# A minibinder against a Flavobacteriaceae GIY-YIG domain protein

The starting design is a 64-residue minibinder that lays its first strand along a short strand of the target, a GIY-YIG catalytic domain-containing protein from Flavobacteriaceae. Every structure and outcome here comes from structure prediction, and none from a binding experiment.

Target sequence: MAKLEKALEEIKIYENNFRHPNLEKLEVSGLYDLFPENGTEYKIEKSWPEQWIFCGESGIYIFLDENLEIAYIGKANHFGNRFGSYFSSGVEKKCILIQNWKTIPRYVVTVAVPLTSKFENSSLEGYLLSKIVTTDNTAENKR

Starting binder: MSPEELFNRFKNFDEAIVQYRISKEEVEILKEYAKKNGHDVEAEILEKISDDIYFFELTFRKRQ

Binder Asp14, Glu15, Ile17 and Gln19 form backbone hydrogen bonds with target Lys93, Cys95 and Leu97. The binder's first helix and the following loop place Phe10 and Phe13 on a largely hydrophobic patch around target Phe35. At the far end of the strand, binder Tyr20 and Arg21 meet the target loop from Asn100 to Ile104. All edits are to the binder.

## Trial 1: Asn12Arg + Ile17Met + Arg21His

This variant underperforms the starting design in silico by a wide margin. Asn12 had hydrogen-bonded to target Glu37, Ile17 had rested on target Ile98, and Arg21 had bonded to target Asn100 and the Trp101 backbone. Arginine might seem a good partner for Glu37, but no reliable pose emerges, and no single edit can be blamed.

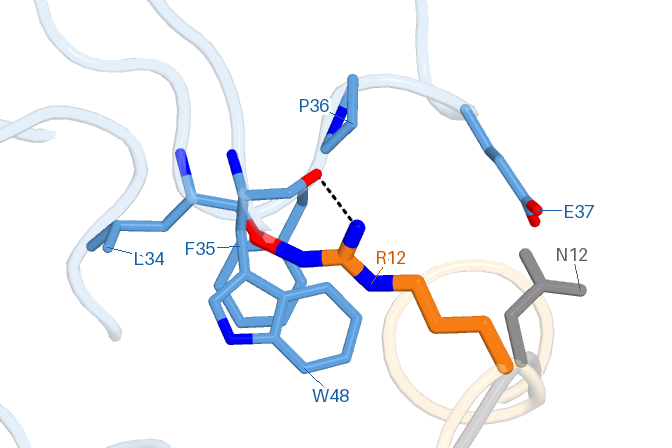
Asn12Arg near target Phe35, Glu37 and Trp48, with the old side chain gray, the new one orange and target residues blue. Here and below, any dashes link polar atoms that lie close in one sampled model; the description keeps to bonds found in a majority of the models.

## Trial 2: Phe13Tyr + Gln19Met

Predicted binding is weaker than for the starting design. Tyr13 keeps the phenylalanine's neighbours, including target Phe35, Trp48 and Phe87. Met19 keeps the backbone bond to target Leu97 and the contact with Ile98, while binder Arg21 loses touch with target Lys102. Placing a hydroxyl among hydrophobic rings may be costly, though the two edits cannot be separated.

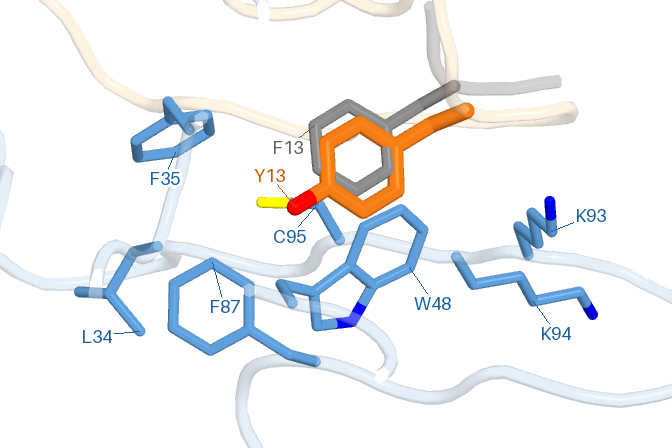
Phe13Tyr among target Phe35, Trp48, Phe87 and Cys95.

## Trial 3: Asn8Ser + Phe13Lys

The pair is predicted to bind far worse, and the model cannot place it with confidence. Asn8 had made a backbone hydrogen bond to target Asn38, which serine could in principle keep. The likelier problem is a flexible, charged lysine where Phe13 had filled the target's aromatic pocket.

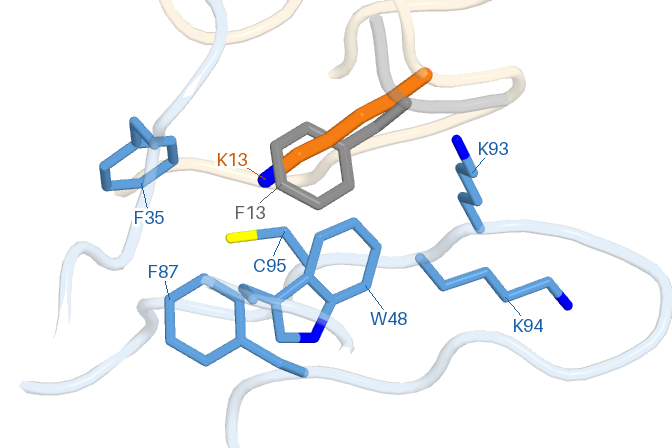
Phe13Lys overlaid on the earlier pose, beside target Phe35, Trp48 and Phe87.

## Trial 4: Arg9Tyr + Gln19Ser + Tyr33Phe

This variant outperforms the starting design in silico and becomes the best design so far. Arg9 had formed a salt bridge with target Glu66 and bonded to the Pro105 backbone, but it also sat near the like charge of target Arg106. Tyr9 avoids that repulsion, hydrogen-bonds to Glu66, and lies against target Ile104 as well as Phe35.

Ser19 keeps the strand pairing and adds a hydrogen bond to the target Ile98 backbone. Binder position 33 has no lasting target contact before or after. Either interface edit could account for the gain, and all three edits carry forward.

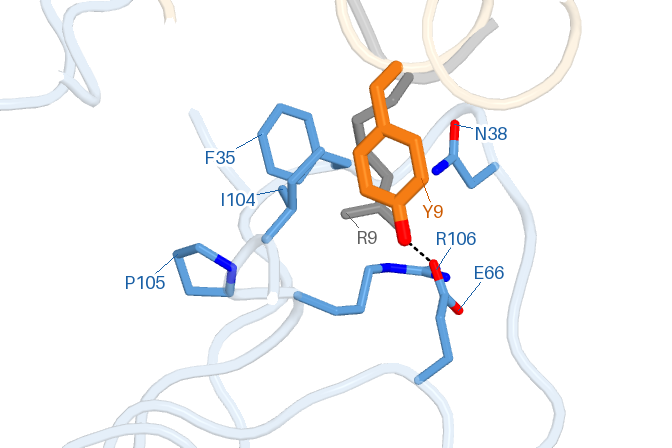
Arg9Tyr with target Phe35, Glu66, Ile104 and Arg106.

## Trial 5: Phe13Leu + Glu47Leu

Predicted binding is much weaker than for the best design so far, with no dependable pose. Leucine is hydrophobic but lacks the broad, flat ring that Phe13 sets among the target's aromatics, so greasiness alone may not suffice. Glu47 is off the interface, though replacing it could affect the binder's fold.

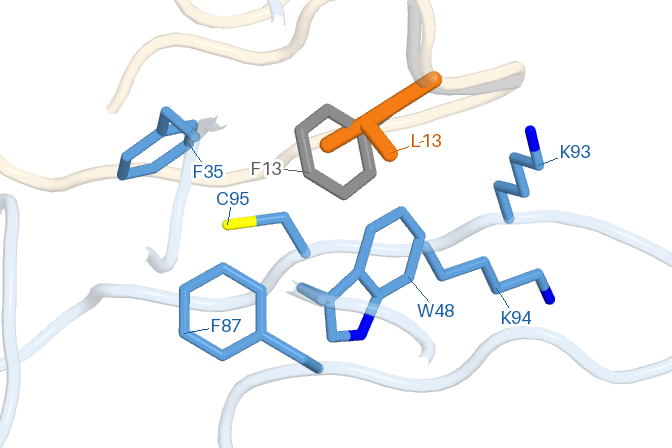
Phe13Leu overlaid on the earlier pose, beside target Phe35, Trp48 and Phe87.

## Trial 6: Ala16Leu + Ser19Tyr

These edits underperform heavily in silico and leave the placement uncertain. Ala16 had only grazed target Cys95, and Ser19 had fitted against target Leu97 and Ile98. Both replacements add bulk to the pairing strand, which may keep the backbones apart.

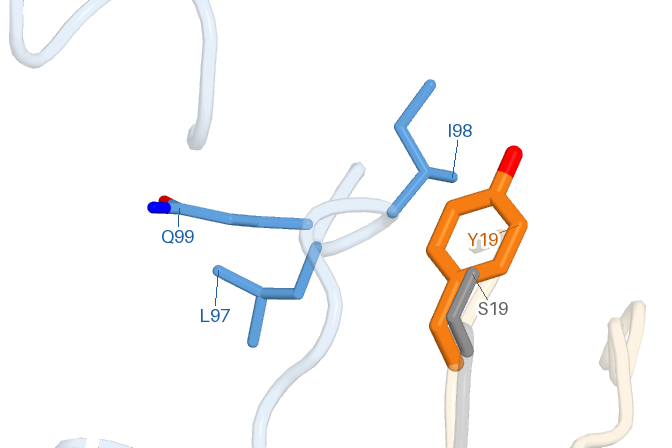
Ser19Tyr overlaid on the earlier pose, beside target Leu97, Ile98 and Gln99.

## Trial 7: Phe10Leu + Glu15Asn + Glu47Asp

The variant is predicted to bind far worse, and no trustworthy complex results. Phe10 had spanned target Phe35, Cys95, Leu97 and Ile104, a surface leucine probably covers less well. Glu15 had paired with target Lys93 and Cys95 through its backbone, and asparagine is less inclined to form strands. Glu47 had no steady contact to lose.

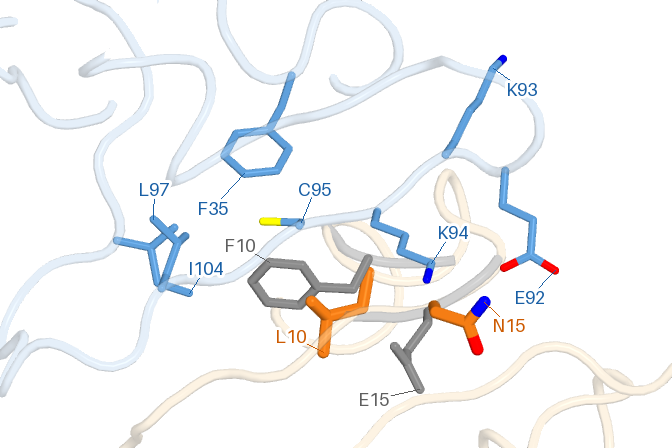
Phe10Leu and Glu15Asn overlaid on the earlier pose, near target Phe35, Lys93, Cys95 and Leu97.

## Trial 8: Ser19Gly

With this single edit, predicted binding is far weaker and the pose becomes unreliable. Ser19 had hydrogen-bonded to the backbones of target Leu97 and Ile98. Glycine removes the hydroxyl and makes the chain more flexible, so it plausibly loosens this end of the strand pairing.

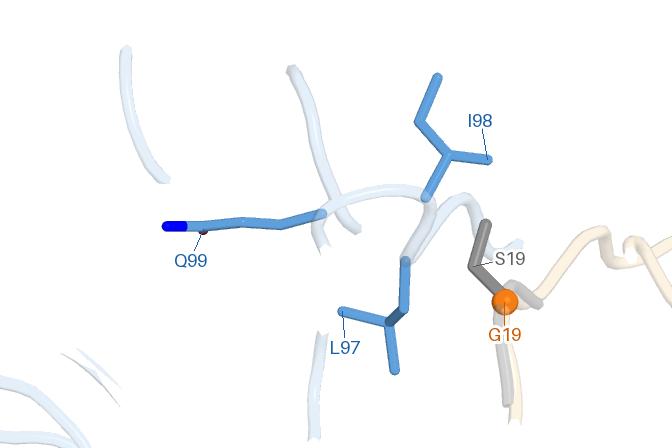
Ser19Gly overlaid on the earlier pose, beside target Leu97, Ile98 and Gln99.

## Trial 9: Leu6Gln + Ile17Ala + Tyr20Arg

This combination underperforms badly in silico, without a settled pose. Leu6 had brushed target Ile104, Tyr20 had leaned on it, and Ile17 had contacted target Ile98 while pairing with Cys95 and Leu97. Each edit reduces hydrophobic surface, and alanine also favors strands less than isoleucine does. Their separate effects are unknown.

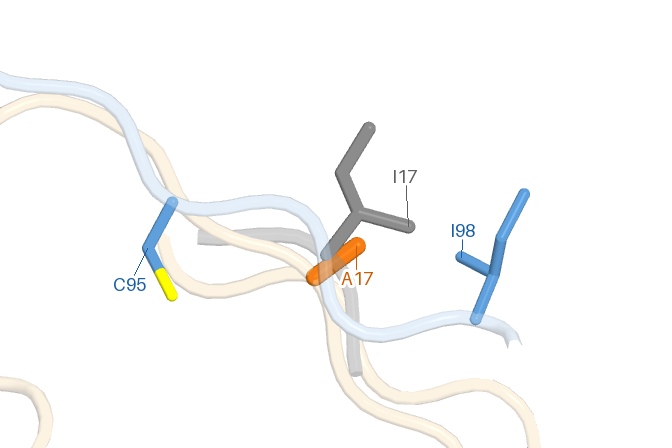
Ile17Ala overlaid on the earlier pose, near target Cys95 and Ile98.

## Trial 10: Phe13Tyr + Lys48Glu

Predicted binding is much weaker. Tyr13 retains the pocket contacts and even adds a hydrogen bond to the target Leu34 backbone, while binder position 48 stays off the interface. The contacts do not explain the drop. The hydroxyl may cost more to bury than its bond repays, or the charge reversal may disturb the binder.

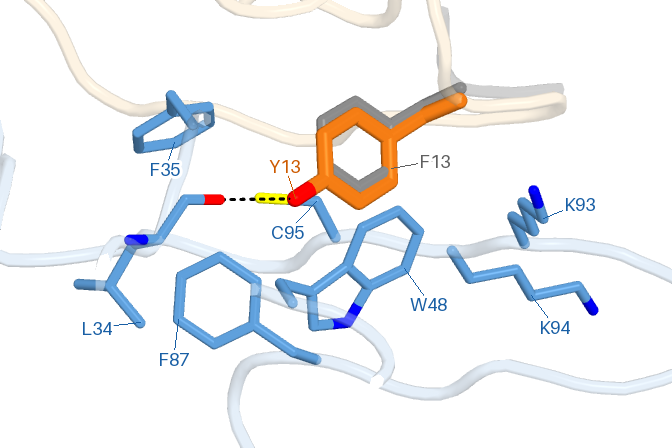
Phe13Tyr with target Leu34, Phe35, Trp48 and Phe87.

## Trial 11: Tyr20Trp

The variant is predicted to bind better and replaces the best design so far. Tyr20 had reached only target Ile104, whereas Trp20 lies along target Lys102, Thr103 and Ile104. As the only edit, tryptophan earns the credit, probably because its larger ring system covers more of this loop.

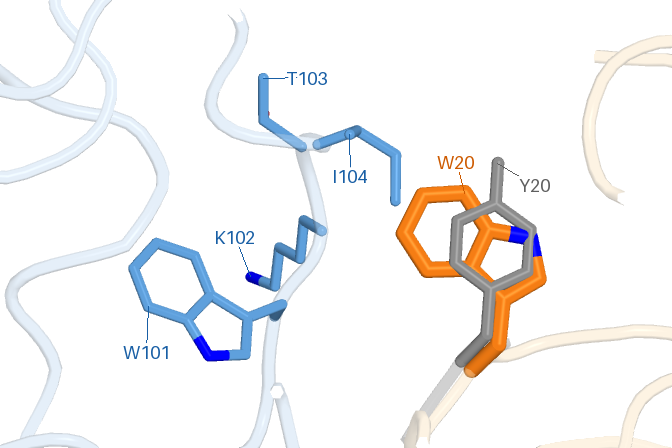
Tyr20Trp against target Trp101, Lys102, Thr103 and Ile104.

## Trial 12: Ile22Met + Phe55Asn

This pair outperforms the best design so far in silico, and both edits are kept. Position 22 has no steady target contact either way. Asn55 touches target Asn100 as Phe55 did, and an amide may suit that polar neighbour better.

Nearby, binder Ser19 gains contact with target Gln99 and trades a hydrogen bond to that residue's backbone for one to the Trp101 backbone. Binder Ile17 loses its contact with target Ile98. The gain may reflect this resettling of the strand, but it cannot be assigned to either edit.

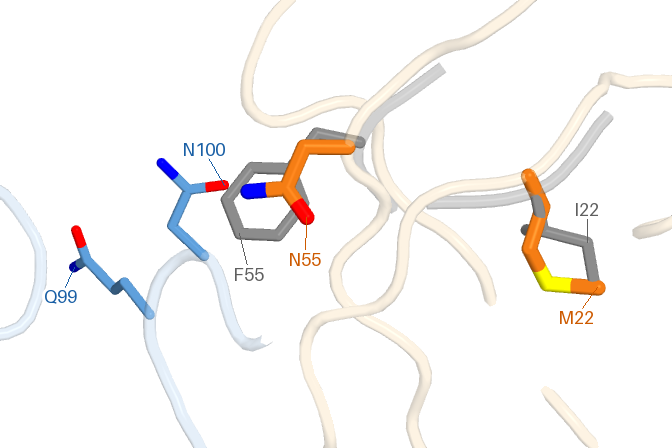
Phe55Asn and Ile22Met, with target Gln99 and Asn100.

## Trial 13: Tyr9Ile + Asn12Lys + Trp20Tyr

Predicted binding is far weaker. Lys12 gains a salt bridge with target Glu37, a bond to the Leu34 backbone, and contacts with Phe35 and Trp48. However, Ile9 keeps only target Phe35, giving up Glu66 and Ile104. Tyr20 reaches only Ile104, where Trp20 had by now covered target Trp101 through Ile104, and binder Ser19 loses target Gln99. These losses appear to outweigh whatever the lysine offers.

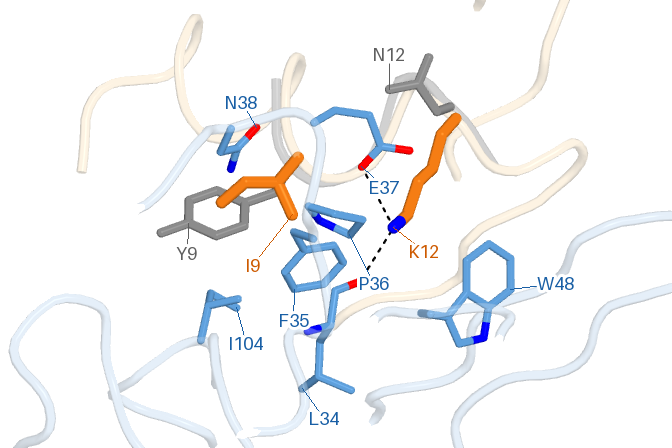
Tyr9Ile and Asn12Lys near target Phe35, Glu37, Trp48 and Ile104.

## Trial 14: Phe13Tyr + Trp20Val

These edits are predicted to bind much worse. Tyr13 stays in the pocket but loses target Phe87, and the small Val20 only skims target Trp101. Binder Glu15 gains a salt bridge with target Lys94, and binder Ile17 and Val18 gain contacts with target Ile98 and Leu97. Those additions apparently cannot make up for altering both aromatic anchors.

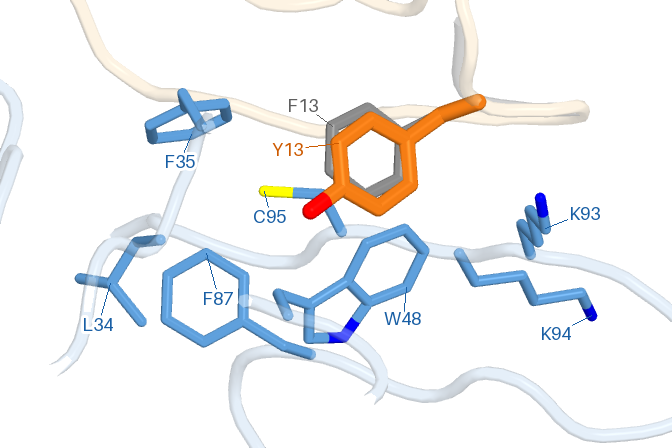
Phe13Tyr with target Phe35, Trp48, Phe87 and Cys95.

## Trial 15: Tyr9Val + Phe13Lys + Leu46Ile

The variant falls far behind in silico, and its position on the target is unresolved. Valine has no hydroxyl to replace Tyr9's bond to target Glu66, and lysine again puts a charge where Phe13 met the target's aromatics. Leu46 lies away from the interface, so the lost rings are the likelier causes.

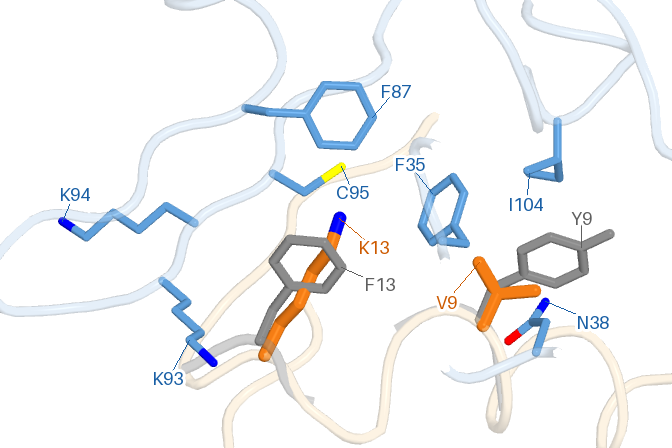
Phe13Lys and Tyr9Val overlaid on the earlier pose, near target Phe35, Phe87 and Ile104.

## Trial 16: Tyr9His + Ala16Tyr + Val18Trp

Predicted binding drops sharply, with no convincing pose. Histidine is shorter and more polar than Tyr9 and may not span target Phe35, Ile104 and Glu66. Ala16 had lightly touched target Cys95, and Val18 target Leu97 and Ile98. Light contact need not mean spare room, and large rings here may obstruct the pairing.

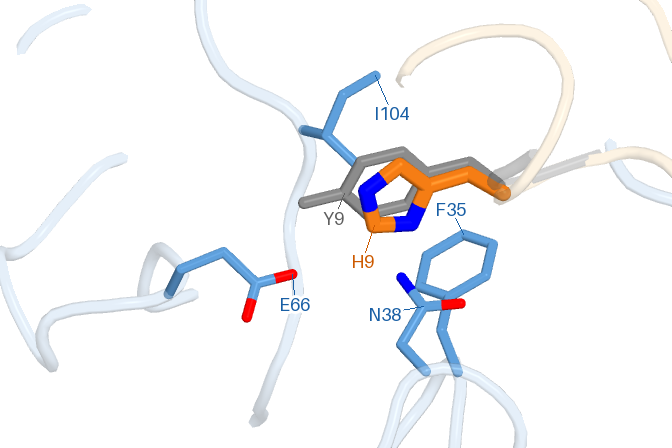
Tyr9His overlaid on the earlier pose, near target Phe35, Glu66 and Ile104.

## Trial 17: Trp20Tyr

This reversion greatly underperforms the best design so far in silico. Contact with target Trp101, Lys102 and Thr103 disappears, leaving only Ile104. Binder Ile17 regains target Ile98 and binder Ser19 regains its bond to the target Gln99 backbone, but these do not compensate. Together with trial 11, this isolates a predicted preference for tryptophan over tyrosine.

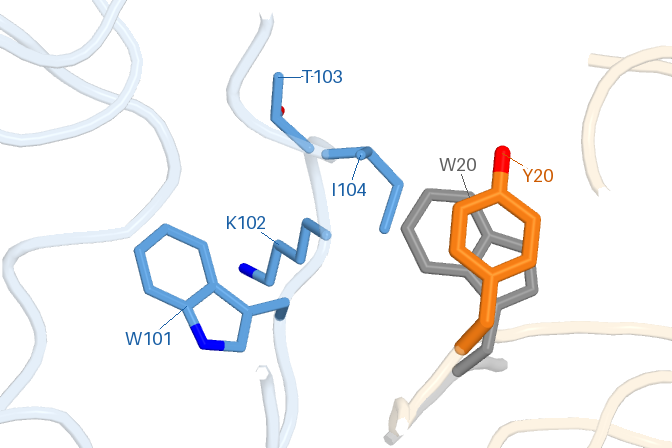
Trp20Tyr beside target Trp101, Lys102, Thr103 and Ile104.

## Trial 18: Phe10Leu + Asp14His + Val18Pro

This set is predicted to bind far worse and cannot be placed reliably. Leucine again removes Phe10's ring from the patch around target Phe35. Asp14 had touched target Glu92 and hydrogen-bonded to the Lys93 backbone, an arrangement histidine may upset. Proline lacks a backbone NH and could distort the strand where Val18 sat. Any of the three could be responsible.

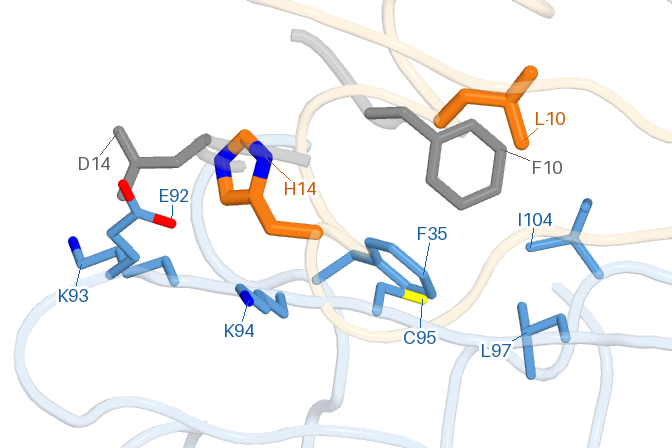
Phe10Leu and Asp14His overlaid on the earlier pose, near target Phe35, Glu92, Lys93 and Leu97.

## The final design

The best design overall comes from trial 12 and carries Arg9Tyr + Gln19Ser + Tyr20Trp + Ile22Met + Tyr33Phe + Phe55Asn. Its predicted binding is far stronger than the starting design's, and its interface is modelled with confidence.

Final binder: MSPEELFNYFKNFDEAIVSWRMSKEEVEILKEFAKKNGHDVEAEILEKISDDIYNFELTFRKRQ

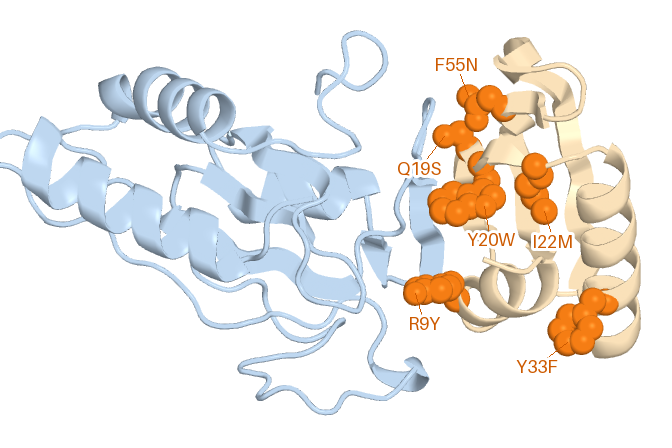
The whole final complex, with the target pale blue, the binder pale orange and the side chains that differ from the start as orange spheres.

## What this target wants from a binder

The predictions favor a strand that pairs with target Lys93, Cys95 and Leu97 through binder positions 14, 15, 17 and 19, with aromatic side chains at both ends. The clearest side-chain preferences are tryptophan at binder position 20, covering target Trp101 through Ile104, and serine over glycine at 19, where it can bond to the target backbone.

The remaining evidence comes from combined edits and is less certain. It favors phenylalanine at binder position 13, among target Phe35, Trp48 and Phe87, and at 10, over target Phe35, Cys95, Leu97 and Ile104. Tyrosine suits position 9, offering a ring to the hydrophobic patch and a hydroxyl to target Glu66. Asparagine at 55 is compatible with target Asn100.

The predictions disfavor variants with tyrosine, leucine or lysine at 13, smaller residues at 9, 10 or 20, bulky ones at 16, 18 or 19, or proline within the strand. New salt bridges and hydrogen bonds do not rescue predicted binding in variants that alter the aromatic anchors.